# Fitting a minibinder to a DUF2141 protein

The target is a DUF2141 domain-containing protein from Pseudomonadota: MQSIFRTLGLSLLLASGVGAAGLASAAAIEVRVQGVTTAKGTVRVAICDKATFLKDCPYAASAAARVGETVVTVDDLPPGTWAVLSFQDENDNGKLDRNALGIPKERYAFSRDARGRFGPPSFEDAAFVLRDEKAVSYIKLR

The starting design is a 67-residue minibinder: MAIRRIDDDDDDDYDYYEMYFPFKDKNGEPVTYYMTEEVPKNDPGREETLREMYEKYYDYFYKKEIQ

Folding the sequences together gives this model.
Amino acid sequence: MQSIFRTLGLSLLLASGVGAAGLASAAAIEVRVQGVTTAKGTVRVAICDKATFLKDCPYAASAAARVGETVVTVDDLPPGTWAVLSFQDENDNGKLDRNALGIPKERYAFSRDARGRFGPPSFEDAAFVLRDEKAVSYIKLR
Amino acid sequence: MAIRRIDDDDDDDYDYYEMYFPFKDKNGEPVTYYMTEEVPKNDPGREETLREMYEKYYDYFYKKEIQ
């Protein structure tokens, strides 16, 4: 019974040249998060399009915090216009912690060093076009 | 040199530039590095400053990818 599945998979070996199209249509981004001052917790990366910016973003990854530079990789990212939010989640609660005024308590940064005057930056200020199959983006926490 | 000025609404003393470094890794696969840098708005030598930054980062990333 299992061979029916695997035989169809072997027939798709001729479509492996077609299956390699997945590599051509998918991207990856390696986020090198700089400005990590303690080895506490987890460095988290969220990758957002315009519709999800500052909401629940479709792509995310994390790595244990390493002082100086922490590398977080997000695979299987479609080419497009994306904004990246990075932060150090020191208590490992999965959230960017905020004070009573709603201001983030943990160090964070957006791609392109985007900043808002009276709140978060716009998506357009943070967003970049991802076209290559592999990208490396340097982001420094503040 | 692939440098693009970032348009923003910040009223500070800096202009921001995004730098792109397209390479191939040791397996021949394309990889592009993205960095953002700042230059003072009133720097008369900004083009020289950006060139020097770009060349320094280029050498750094090049060595990482071929070594």

The site has two main parts. A target strand running through K134, V136 and Y138 pairs with the binder's third strand by backbone hydrogen bonds, while a target loop carries the positively charged R112, R115 and R117. Target R32, D125 and F128 also line the site. Residues not labelled as the target's belong to the binder.

All structures and binding outcomes here are computed, and none comes from an experiment.

## The strand pairing and its surroundings

Do V31L and F61Y compromise binding relative to the starting design?

Prediction: Yes, they do. Originally, V31 in the third strand rests against target K134, and F61 in the helix against target Y138. Both replacements are larger, but the variant cannot be placed reliably on the target, so crowding is only a guess.

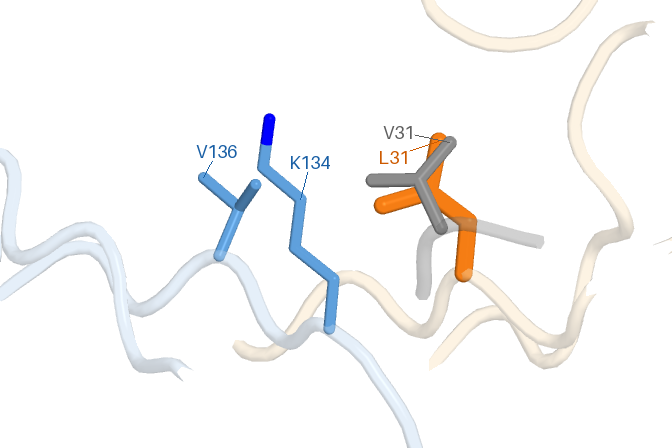
V31L is shown with the old side chain in gray, the new one in orange, and target K134 and V136 in blue. Each close-up shows one of several predicted models, with close polar atoms joined by dashes; only those that persist from model to model count as bonds in the text.

Is binding lower or higher after I6Y and V31D?

Prediction: Lower. The loop residue I6 only grazes target R112, while V31 lies against target K134. Aspartate may be a poor partner for that lysine's hydrocarbon stem, but no dependable bound structure emerges, and either mutation could be responsible.

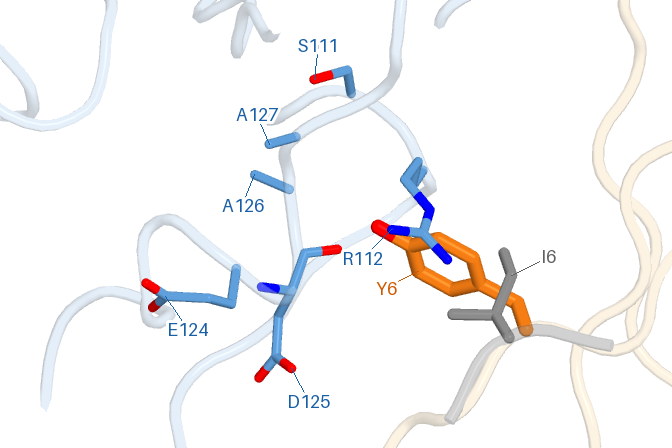
I6Y is overlaid on the earlier design's pose, near target R112 and D125.

Are R4W and E18N likely to strengthen binding?

Prediction: No, they probably weaken it. R4 in the first strand holds a positive charge close to target R112, whereas E18 in the second forms a salt bridge with it. The variant's placement is uncertain, but losing the attraction may outweigh relieving the repulsion.

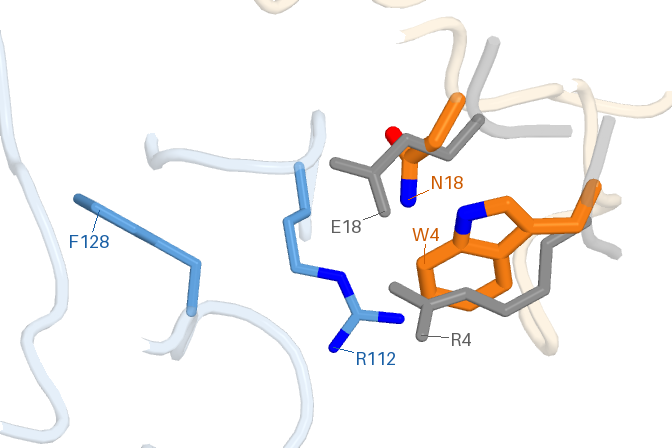
E18N and R4W appear with target R112 and F128.

How would you characterise binding after D25P and V31I?

Prediction: Essentially unchanged. Proline gives up the salt bridge from D25 to target K134, while I31 touches target V136 as well as K134. The binder shifts, and E18 settles against target R112. Gains and losses may cancel, and the starting design stays.

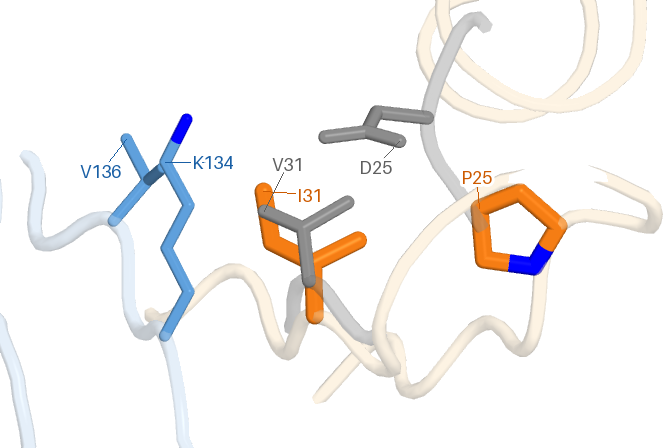
V31I and D25P appear with target K134 and V136.

Do Y34F and F61A compromise binding?

Prediction: Yes. In the starting design, Y34 contacts target A135 and pairs its backbone with target V136 and Y138, while F61 leans on target Y138. The variant removes a hydroxyl and a whole ring, and without a trustworthy pose their effects remain unclear.

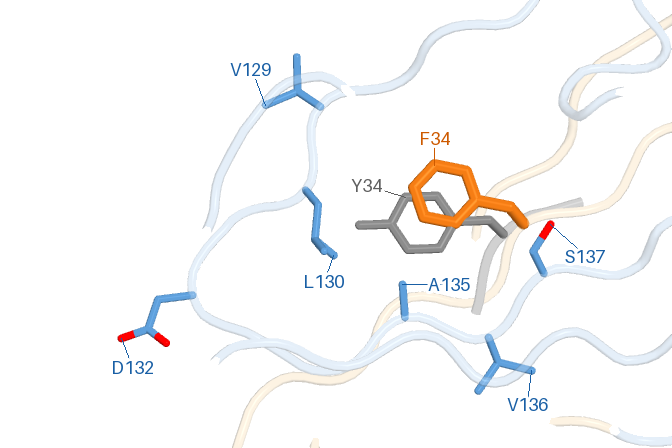
Y34F appears with target A135, V136 and S137.

Is binding lower or higher after Y33M alone?

Prediction: Lower. Y33 lies across target V136 and Y138, and with methionine the binder finds no convincing position. A flat aromatic ring may support the strand pairing better than a flexible chain.

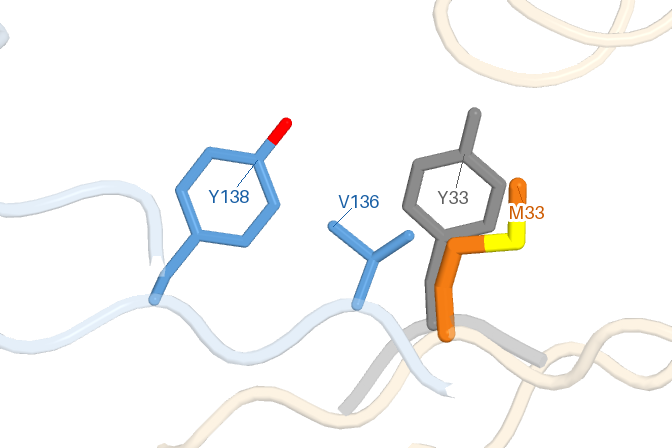
Y33M appears with target V136 and Y138.

Are R4E and Y34I likely to strengthen binding?

Prediction: Yes, by a large margin. At position 4, repulsion from target R112 becomes a salt bridge. I34 keeps the backbone hydrogen bonds, but its branched side chain meets target F128 and S137 in place of A135.

The binder also shifts. E18 presses against target R112, Y20 hydrogen-bonds to it, and K64 leaves the like charge of target R32, although Y33 loses target Y138 and D9 nears the acidic target D125. Charge matching and hydrophobic fit may both contribute, and both mutations are carried forward.

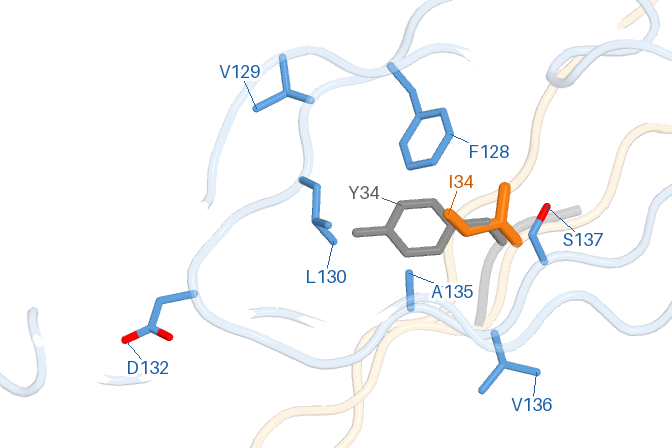
Y34I appears with target F128, A135 and S137.

## The binder's loop, helix and adjoining strands

What is the binding outcome of I6V and E65K?

Prediction: Greatly impaired compared with the best design so far. Valine still touches target R112, as isoleucine does. In the helix, however, K65 loses the glutamate's salt bridge to target R32, and K64 again approaches that arginine. The charge reversal is a plausible cause, though the smaller valine may also matter.

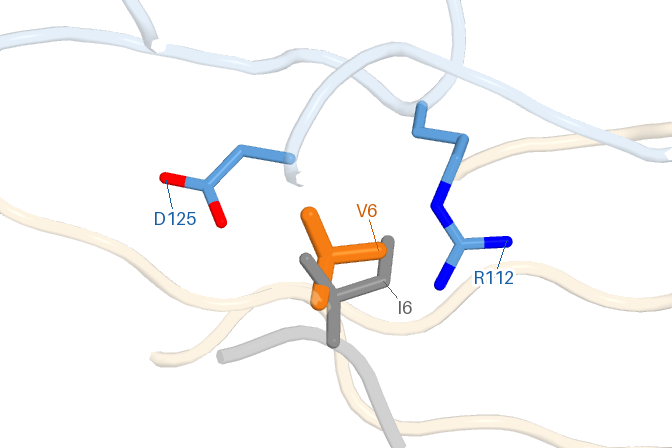
I6V appears with target R112 and D125.

Do Y33F and T36W compromise binding relative to the best design so far?

Prediction: No, the variant roughly matches it. F33 preserves the ring contact with target V136. T36 touches target D113, whereas tryptophan spreads over target S111, R112, F128, S137 and I139. Losses may offset this broader contact: the E4 and Y20 bonds to target R112 disappear, as does the backbone bond from P30 to target K134. Neither mutation is kept.

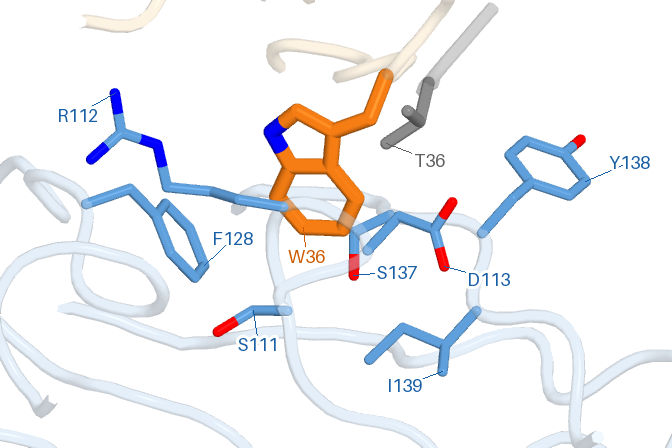
T36W appears with target R112, D113, F128 and I139.

Is binding lower or higher after F23L?

Prediction: Lower. Neither side chain at this second-strand position makes lasting contact with the target. Yet E65 loses its salt bridge to target R32 and K64 moves near that arginine, suggesting that phenylalanine helps position the binder's helix.

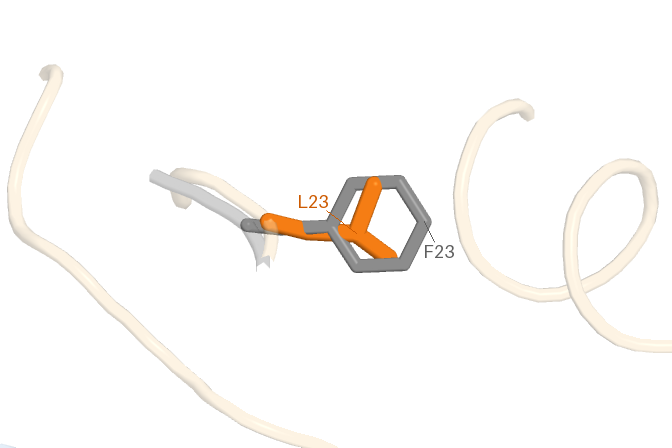
F23L is shown with no target residue close enough to draw.

Is I6L likely to strengthen binding?

Prediction: Yes, likely. Leucine lies against target R112 just as isoleucine does, and I34 loses contact with target S137, so the contacts do not explain the gain. Leucine's different branching may fit the arginine better. I6L joins the best design so far.

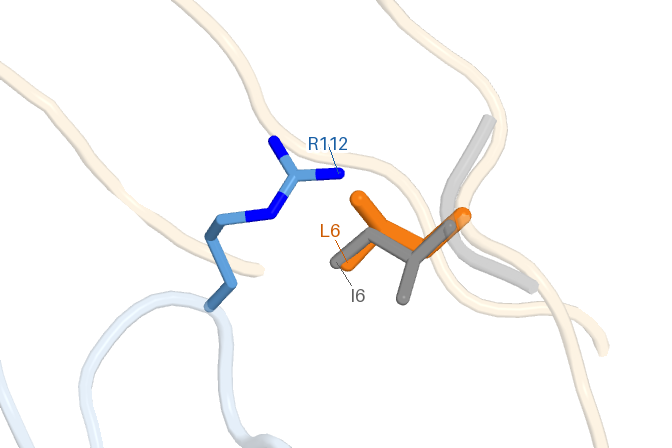
I6L appears with target R112.

How would you characterise binding after M53K?

Prediction: About the same. Neither methionine nor lysine at this helix position consistently reaches the target, which probably explains why the added charge is tolerated. M53 stays.

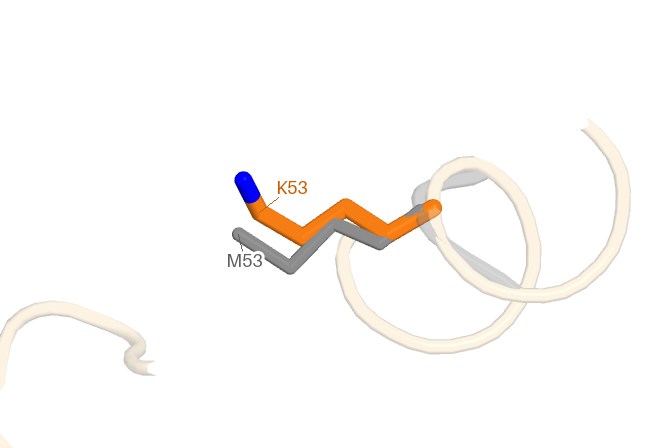
M53K is shown with no target residue within drawing range.

## Around the target's arginine-rich loop

Do E18Y and M35R compromise binding?

Prediction: Yes, severely. Position 18 still contacts target R112 and position 35 still contacts target Y138, but Y20 loses its hydrogen bond to target R112 and T36 parts from target D113. Removing an acid and adding a base probably suits this arginine-rich site poorly.

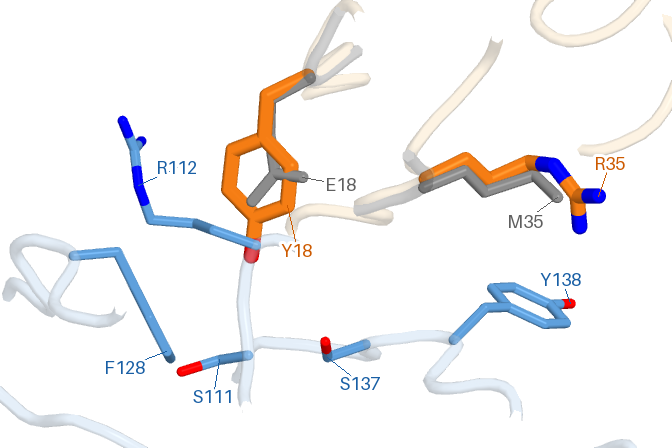
E18Y and M35R appear with target R112, F128 and Y138.

Is binding lower or higher after D10V and E29K?

Prediction: Higher. In the binder's loop, D10 forms a salt bridge with target R115, whereas valine nestles against target R115 and G116. K29 just brushes target A26, where E29 has no stable contact, and D7 no longer sits close to the like charge of target D125. Close packing may be worth more than this salt bridge, though neither mutation is tested alone. Both are carried forward.

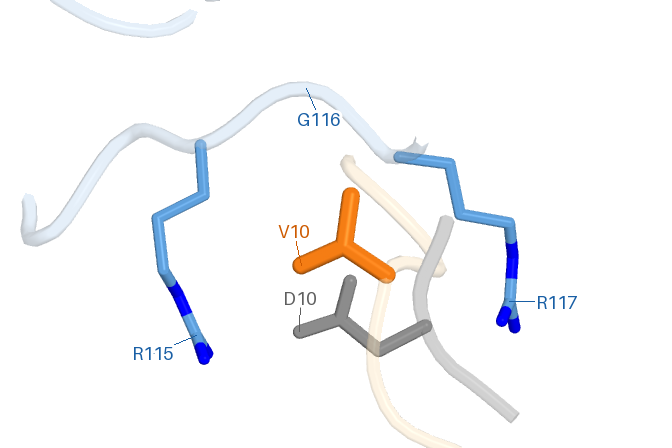
D10V appears with target R115, G116 and R117.

Are E4R and D7Y likely to strengthen binding?

Prediction: No, they probably weaken it greatly. Y7 rests on target D125, which D7 only skims, but R4 turns the salt bridge with target R112 back into repulsion. Hydrogen bonds from Y20 to target R112 and from T32 to target E133 also vanish. New bonds from E18 to target R112 and from K29 to the backbone of target A26 apparently cannot compensate.

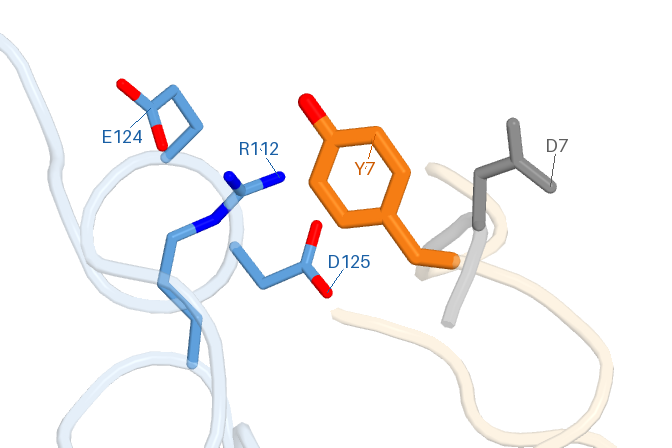
D7Y appears with target R112, E124 and D125.

What is the binding outcome of D7Y and E18I?

Prediction: Greatly impaired. Y7 again lies on target D125, and I18 keeps contact with target R112 but offers it no negative charge. D9 gains a salt bridge to target R117, while T32 loses its hydrogen bond to target E133. Both D7Y variants also remove a glutamate beside target R112, so the tyrosine's own effect is unresolved.

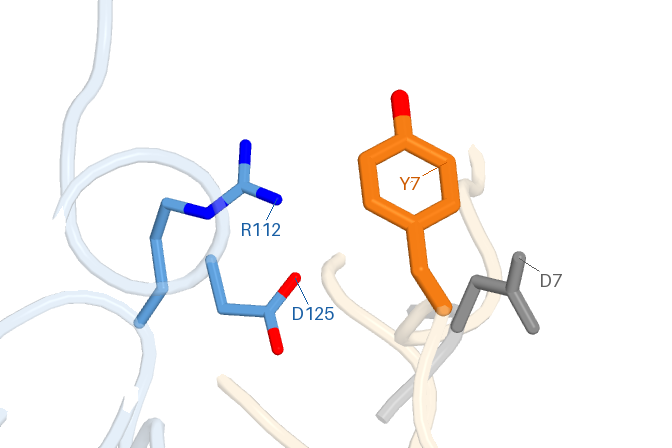
D7Y appears with target R112 and D125.

Do V10D and I34Y compromise binding relative to the best design so far?

Prediction: Yes, severely. D10 trades valine's packing for the salt bridge to target R115. Y34 keeps the backbone pairing and the contact with target F128, and adds target A135. Meanwhile, D7 nears the like charge of target D125, and T32 loses its bond to target E133. These reversions suggest that V10, I34 or both matter substantially.

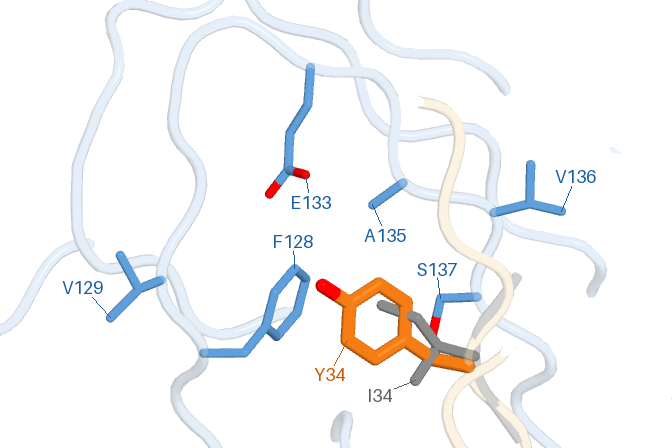
I34Y appears with target F128, E133 and A135.

## The interface as a whole

The best design overall carries R4E, I6L, D10V, E29K and Y34I. Its interface is modelled with confidence, and it is predicted to bind far better than the starting design.

Its sequence is: MAIERLDDDVDDDYDYYEMYFPFKDKNGKPVTYIMTEEVPKNDPGREETLREMYEKYYDYFYKKEIQ

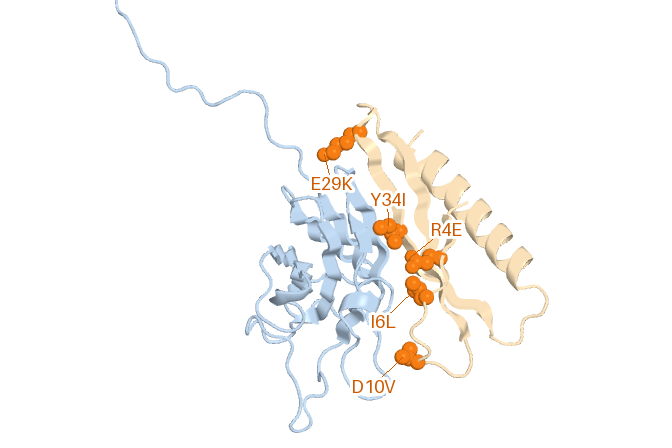
The final complex shows the target in pale blue and the binder in pale orange, with side chains that differ from the start as orange spheres.

The predictions favor a binder strand whose backbone, at positions 30, 32 and 34, pairs with target K134, V136 and Y138. Its preferred side chains are largely hydrophobic: valine or isoleucine at 31, an aromatic ring at 33, and isoleucine at 34 against target F128. M35 and the helix residue F61 cover target Y138.

Around target R112, they favor glutamates at 4 and 18, leucine at 6 and a hydrogen bond from Y20. Further along, V10 and Y16 meet target R115, and D12 pairs with target R117. On the helix, E65 supplies an acid for target R32, perhaps with indirect support from F23.

The changes to avoid, mostly inferred from paired mutations, are placing positive charge near target R112 or R32, removing the acids that face them, and losing the rings at 23 or 33. Extra contacts alone do not ensure better predicted binding.